# A nanobody against the quinol monooxygenase YgiN

Target, YgiN from Roseobacteraceae (possibly one domain of it): MYKFIITIDCQPGTRDRILAQAPEAQAATRAEPGCIAYDFYTCTDNPDRLVFVESWKDEAAHAFHMRQAHTQRFIAHHEQFHDRLTFETINVAST

Starting nanobody, numbered sequentially along the chain: EVQLVESGGGLVQPGGSLRLSCAASGSISSIYWMAWYRQAPGKGRELVAGINYFGDTIYADSVKGRFTISRDNAKNTLYLQMNSLRPEDTAVYYCAFMAPDPEDREYHGYWGQGTLVTVSS

Structure prediction before any mutation:
Amino acid sequence: MYKFIITIDCQPGTRDRILAQAPEAQAATRAEPGCIAYDFYTCTDNPDRLVFVESWKDEAAHAFHMRQAHTQRFIAHHEQFHDRLTFETINVAST
Amino acid sequence: EVQLVESGGGLVQPGGSLRLSCAASGSISSIYWMAWYRQAPGKGRELVAGINYFGDTIYADSVKGRFTISRDNAKNTLYLQMNSLRPEDTAVYYCAFMAPDPEDREYHGYWGQGTLVTVSS
Repeated sequence: MYKFIITIDCQPGTRDRILAQAPEAQAATRAEPGCIAYDFYTCTDNPDRLVFVESWKDEAAHAFHMRQAHTQRFIAHHEQFHDRLTFETINVAST
Repeated sequence: EVQLVESGGGLVQPGGSLRLSCAASGSISSIYWMAWYRQAPGKGRELVAGINYFGDTIYADSVKGRFTISRDNAKNTLYLQMNSLRPEDTAVYYCAFMAPDPEDREYHGYWGQGTLVTVSS
């Protein structure tokens, strides 16, 4: 299983513009082969922080996701509104 | 620190062509995402074209078949070839890169200052 967390620190007042696309992004991504979970979360005390938690069958399933047009369109949407994006792999140390 | 500089904008007649360039200063080993955006007066900023780490491209429907995004990884330079230009393509064009910070696998968005493209007779 290939799992990671993406944290976006949004420009002030822009988190909801990213979240407006979340239902479409989740629906398209969850329909992909090898997608186990694709969930968005908000920080309770930071209105400008958005977190994605993603779970994939393997690295190949994630690579397939990154090549989809809907993924690229969603990236193009949210990169306009964030100052920082971090990427953390969770299951790298399991074996 | 990475800085992006756009060039190649200017005044052109309808049906003409321009080639935009966006050069990155600084050392970048991997660029996750590169894109051109544009903003016309009184409108929001919109994606024109993007290219990812794998070389996959996307285009706005309004520019498909007329514009071509490309990159030169050795020079960390992004290009936009704009053909068959129309008055509605008039805008400030911005390049954007998303690239890693080598210290902790953070990705940062970098934006240029913009280059004006005016399409009119």

All structures and binding changes here are computed predictions, unconfirmed by measurement.

## CDR1 and CDR2

Q: Does predicted binding get worse or better with p.Ala35Arg in the binder's CDR1?

A: Much worse, most likely. Ala35 only grazes the target's Glu79, and with arginine no reliable complex emerges. A salt bridge might seem possible, but the long side chain probably lacks room.

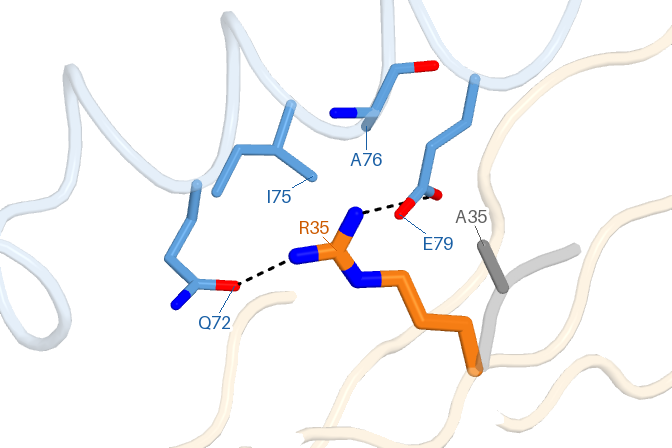
Binder mutation p.Ala35Arg near target Ile75, Ala76 and Glu79, with the old side chain gray, the new one orange and target residues blue. Only one of the repeated predictions is pictured each time, with dashes for its possible hydrogen bonds; a bond that most other predictions lack is treated as absent in the text.

Q: The CDR2 variant p.Asn52Val and the incumbent, still the starting design, bind about equally. True or false?

A: False; predicted binding is far worse. Asn52 hydrogen-bonds to the backbone of target Met66. Valine's side chain cannot, which may be why the variant finds no convincing fit.

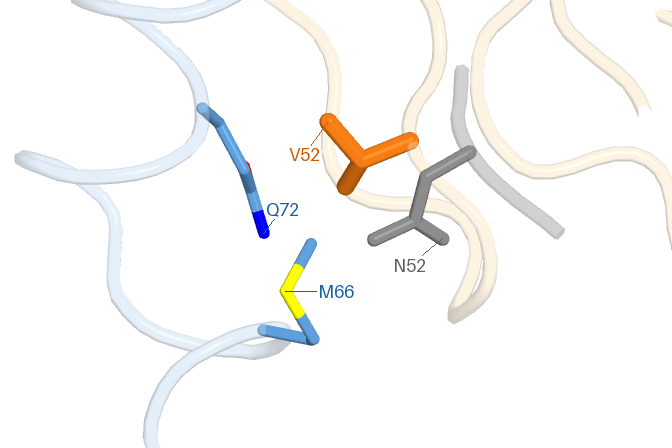
Mutation p.Asn52Val beside target Met66 and Gln72.

Q: Could you tell me whether p.Phe54Ala with p.Ile58Tyr, both in CDR2, loses or gains affinity?

A: It loses a great deal of predicted affinity. Phe54 rests against target Arg67, and Ile58 against Gln72 and Arg73. The variant's placement is uncertain, and either the lost ring at 54 or the added bulk at 58 could be responsible.

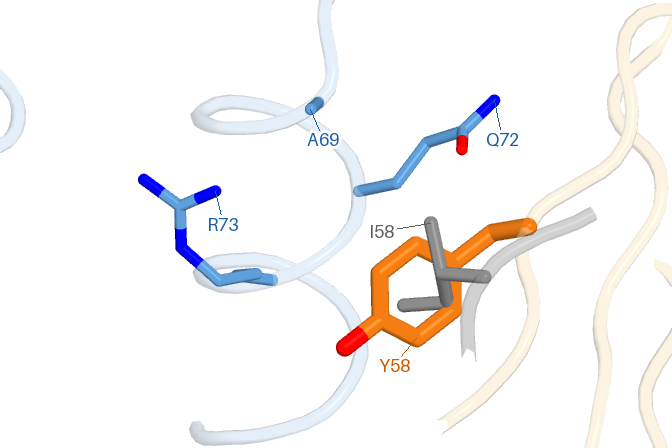
Mutation p.Ile58Tyr with target Ala69, Gln72 and Arg73.

Q: What do p.Tyr32Thr in CDR1 and p.Asp56Gly in CDR2 together do to affinity?

A: They lower it sharply in the prediction. Tyr32 covers the target's hydrophobic Met66 and Ile75, while Asp56 forms a salt bridge with target Arg67. With both the ring and the charge gone, no dependable binding arrangement appears.

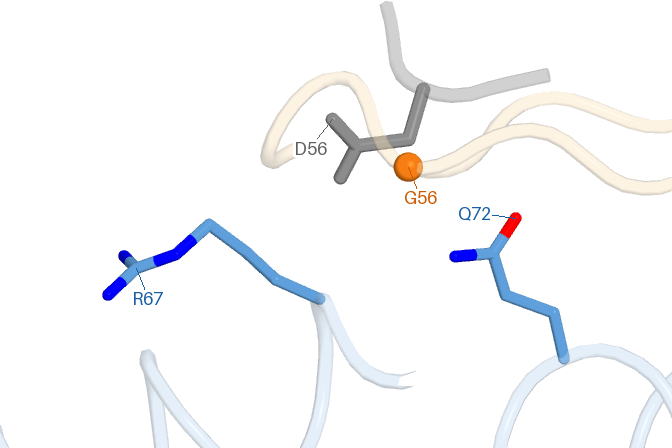
Mutation p.Asp56Gly near target Arg67 and Gln72.

## The target's strand and helical face

Q: Is binding worse or better with p.Arg105Asn and p.His108Tyr in CDR3?

A: Better, most likely, and this variant becomes the incumbent. Arg105 hardly reaches target Thr86 and Phe87, whereas Asn105 hydrogen-bonds to the Phe87 backbone, including through its own main chain. Tyr108 lies against target Arg84 as histidine did, and the binder's Gly109 gains a backbone bond to target Asp83. Closer pairing with the target's strand may explain the gain, though neither mutation is tested alone.

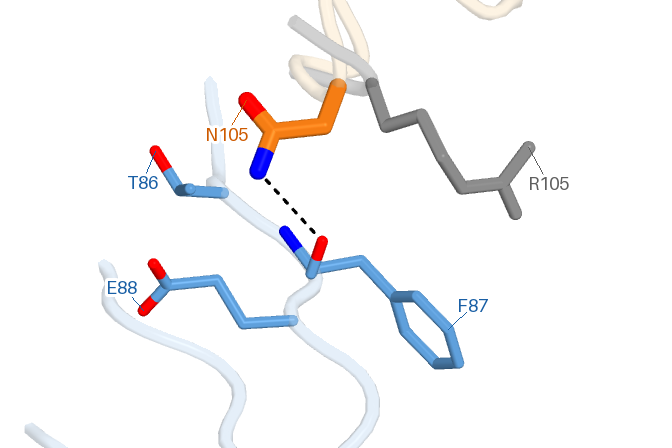
Mutation p.Arg105Asn alongside target Thr86, Phe87 and Glu88.

Q: A variant with p.Trp33Leu in CDR1 and p.Phe54Tyr in CDR2 binds about as well as the incumbent. True or false?

A: False; it is predicted to bind better, and both mutations are kept. Leu33 retains tryptophan's contact with target Ile75 and Ala76 but gives up Gln72 and a hydrogen bond to Glu79. Tyr54 still leans on target Arg67. The binder's Tyr32 gains a bond to the target's Met66 backbone, while Asn105 loses its main-chain pairing. A smaller residue at 33 may let its neighbor settle, but the credit cannot be divided.

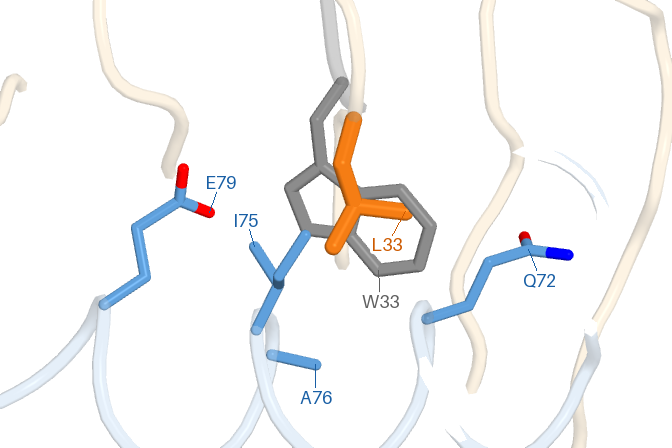
Mutation p.Trp33Leu facing target Gln72, Ile75, Ala76 and Glu79.

Q: I'd like to know whether p.Asp56Ser in CDR2 loses or gains affinity.

A: It loses heavily in the prediction, with no trustworthy complex. Serine is polar but uncharged, so it cannot replace the salt bridge to target Arg67. This single mutation suggests that the charge at 56 matters.

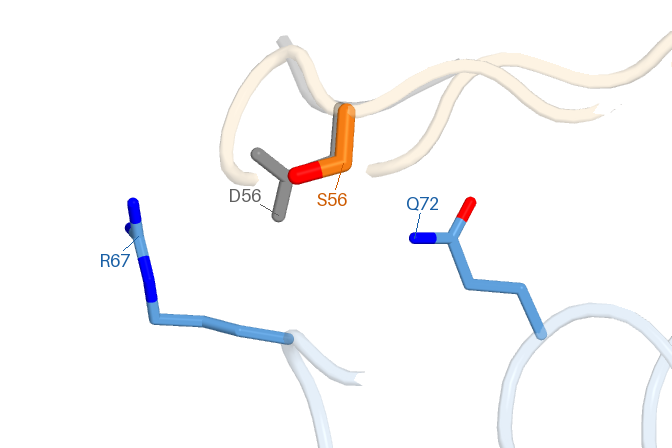
Mutation p.Asp56Ser near target Arg67 and Gln72.

Q: Tell me what p.Tyr32Trp in CDR1 does to affinity.

A: It lowers predicted affinity. Tryptophan meets target Leu85 instead of Met66 and Ile75, and the bond to the Met66 backbone disappears. A larger ring without the hydroxyl apparently suits this site less well.

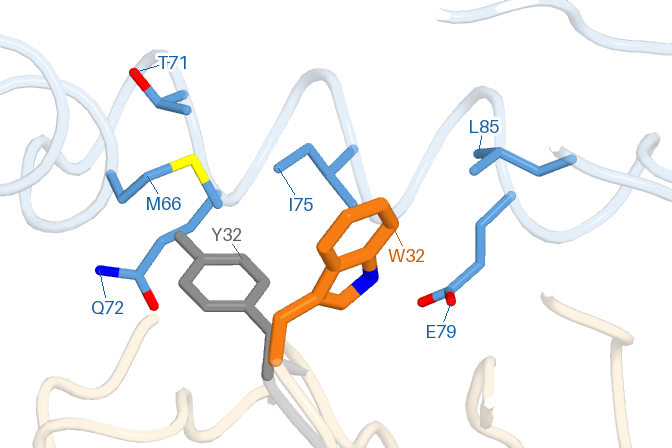
Mutation p.Tyr32Trp among target Met66, Ile75 and Leu85.

## CDR3 and its neighbors in CDR1

Q: Does binding get worse or better with p.Leu33Val in CDR1 and p.Tyr107Arg in CDR3?

A: Far worse, most likely. The shorter Val33 keeps target Ile75 but loses Ala76, and the binder's Tyr32 loses its bond to target Met66. Arg107 preserves tyrosine's backbone pairing and contact with target Leu85, though it puts a charge beside that hydrophobic residue. Either mutation could be costly.

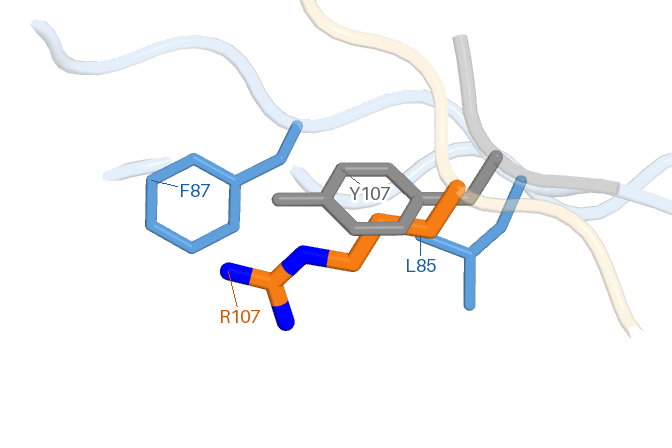
Mutation p.Tyr107Arg beside target Leu85 and Phe87.

Q: The CDR3 variant p.Gly109Thr and the incumbent bind about equally. True or false?

A: False; the variant is expected to bind better and becomes the incumbent. Gly109 merely brushes target Asp83, while threonine sits against target Glu79 and hydrogen-bonds to its backbone. The binder's Tyr37 also bonds to Glu79, and Leu33 reaches target Gln72, although framework Arg45 loses a bond to the target's Gln80 backbone. A small polar side chain seems to fill unused space.

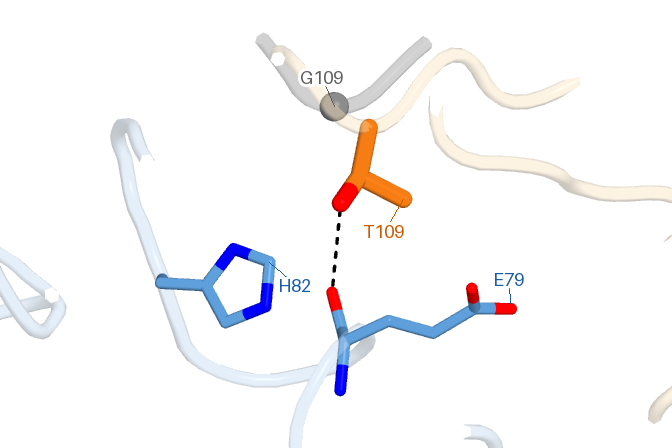
Mutation p.Gly109Thr next to target Glu79 and His82.

Q: Could you say whether p.Tyr32Ile in CDR1 with p.Glu103Gly in CDR3 loses or gains affinity?

A: It loses predicted affinity. Ile32 still touches target Ile75 but gives up both the packing and the hydrogen bond at Met66. Position 103 has no lasting target contact either way, so suspicion falls on position 32.

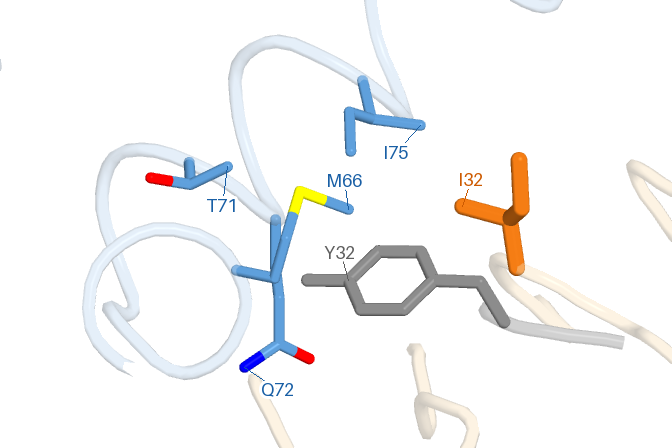
Mutation p.Tyr32Ile with target Met66, Thr71, Gln72 and Ile75.

Q: What does p.Tyr32Ile do to affinity on its own?

A: It lowers it in the prediction, so this mutation suffices for a loss. Isoleucine scarcely reaches target Met66 and Ile75, and the binder's Leu33 and Tyr54 lose target Gln72 and Met66, respectively. Tyrosine may help seat the surrounding residues.

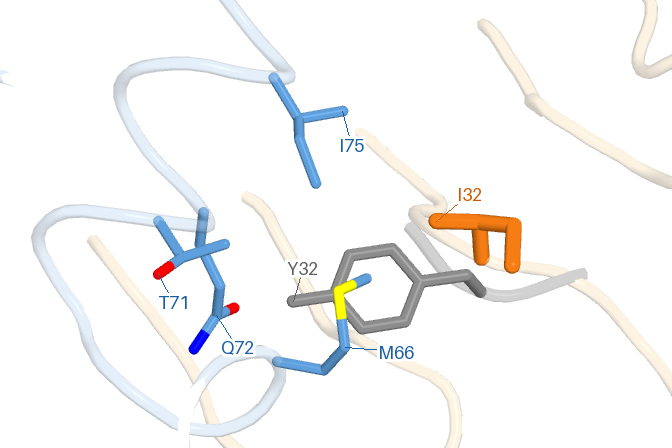
The single mutation p.Tyr32Ile near target Met66 and Ile75.

## Across the CDR loops

Q: Is binding worse or better with p.Tyr53Gly in CDR2 and p.Met98Leu in CDR3?

A: Worse, most likely. Met98 lies against target Glu79 and His82, which the shorter, branched leucine only skims. Position 53 makes no persistent target contact, but glycine could loosen the loop. The binder's Tyr32 also loses its hydrogen bond and its hold on target Ile75; which mutation causes this is unclear.

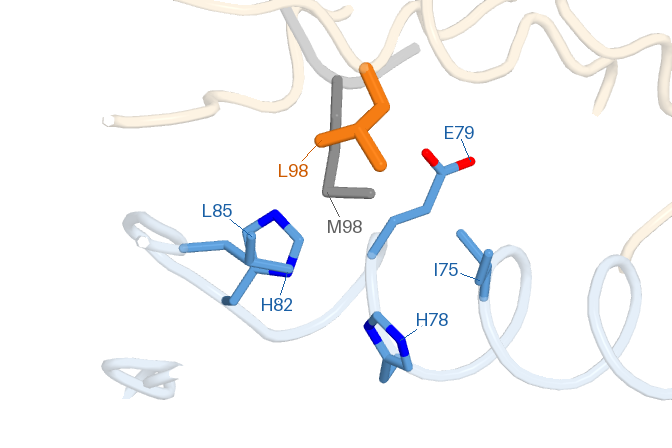
Mutation p.Met98Leu near target Ile75, Glu79 and His82.

Q: A variant with p.Ser30Gly in CDR1 and p.Asp101Glu in CDR3 binds about as well as the incumbent. True or false?

A: False; modelled binding is far worse. Neither position steadily touches the target, before or after. Contacts elsewhere are both gained and lost and do not explain so large a drop. Altered loop shape is one possibility.

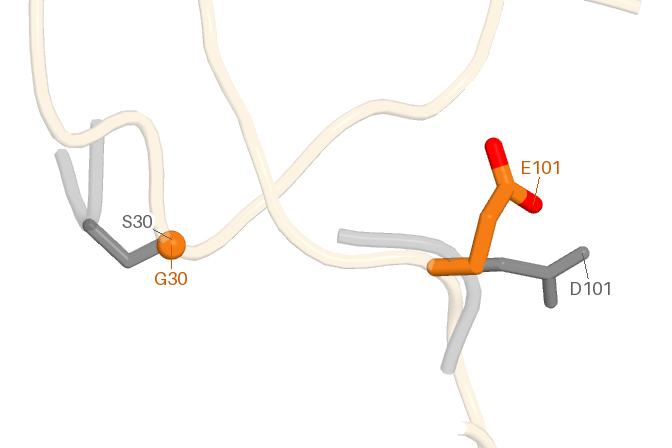
Binder mutations p.Ser30Gly and p.Asp101Glu, with no target residue close enough to draw.

Q: I'd be grateful to know whether p.Tyr32Leu in CDR1 with p.Tyr54Phe in CDR2 loses or gains affinity.

A: It is predicted to lose a great deal. Leu32 keeps only a glancing contact with target Met66, and Phe54 retains target Arg67 but lets go of Met66. Both mutations remove a hydroxyl and weaken the hold on the same methionine, so their effects may add up.

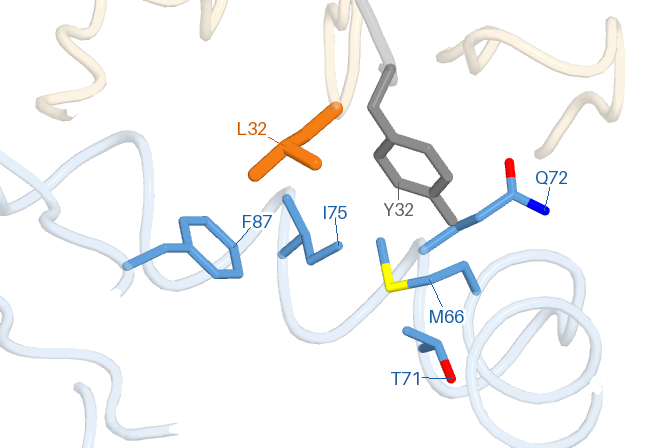
Mutation p.Tyr32Leu near target Met66, Gln72 and Ile75.

Q: Tell me what p.Asn52Tyr in CDR2 does to affinity.

A: It lowers predicted affinity drastically, leaving no credible complex. Asn52 bonds to the target's Met66 backbone and fits against Gln72. Since valine also fares badly, the site appears to need a side chain that is both compact and polar.

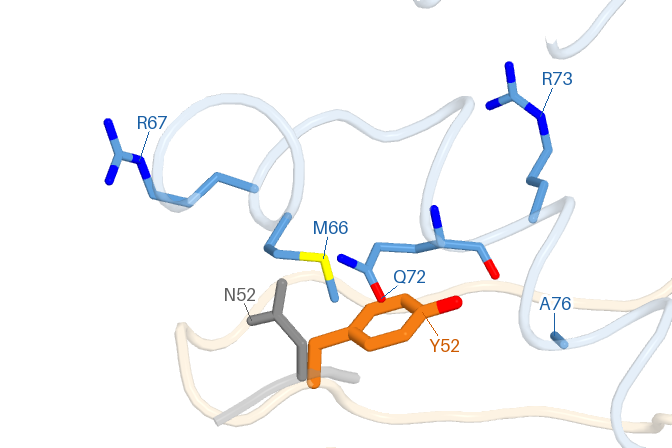
Mutation p.Asn52Tyr among target Met66, Arg67, Gln72 and Arg73.

Q: Does binding get worse or better with p.Ser30Gly and p.Tyr32Ile in CDR1?

A: Worse, most likely. Position 30 stays clear of the target, and Ile32 holds none of tyrosine's contacts with target Met66 and Ile75. The loss resembles that of p.Tyr32Ile alone. This hints, without proof, that p.Asp101Glu drives the steeper drop when paired with p.Ser30Gly.

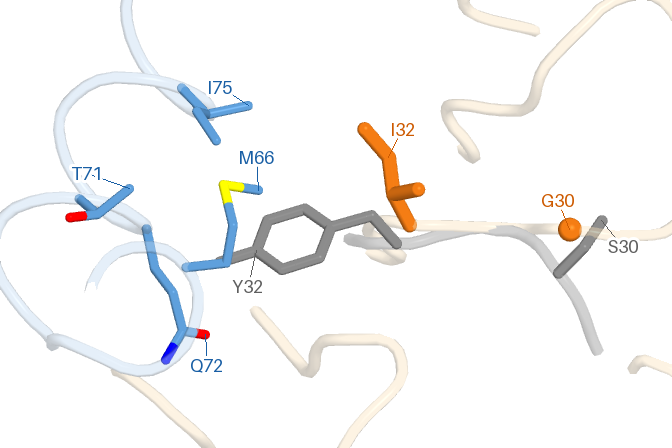
Mutations p.Tyr32Ile and p.Ser30Gly, with target Met66, Thr71, Gln72 and Ile75.

## The whole interface

The best design carries p.Trp33Leu, p.Phe54Tyr, p.Arg105Asn, p.His108Tyr and p.Gly109Thr. It is predicted to bind far better than the starting nanobody, with moderate confidence in the modelled interface.

Its sequence: EVQLVESGGGLVQPGGSLRLSCAASGSISSIYLMAWYRQAPGKGRELVAGINYYGDTIYADSVKGRFTISRDNAKNTLYLQMNSLRPEDTAVYYCAFMAPDPEDNEYYTYWGQGTLVTVSS

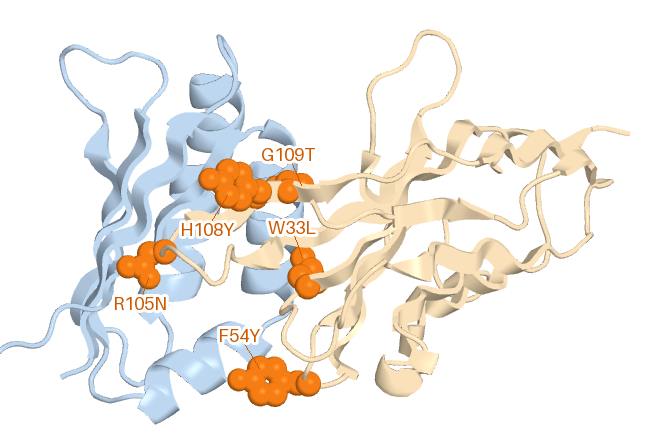
The final complex, with the target pale blue, the binder pale orange and side chains that differ from the start as orange spheres.

Around target Met66 and Arg67, the predictions favor tyrosine at binder position 32, a compact hydrogen-bonding asparagine at 52 and a negative charge at 56. Paired mutations give weaker support for tyrosine at 54, leucine at 33 against target Ile75 and Ala76, and methionine at 98.

At target Glu79, they favor a small hydrogen-bonding threonine at binder position 109, with framework Tyr37 bonding nearby. Along the target's strand, the preferred CDR3 has Asn105, Tyr107 pairing with target Leu85, and Tyr108 against target Arg84, though none is tested alone.

The predictions argue against arginine at binder position 35, valine or tyrosine at 52, removing the charge at 56, and aliphatic residues or tryptophan at 32. They also advise caution with loop residues away from the target, where even mild mutations can accompany a large computed loss.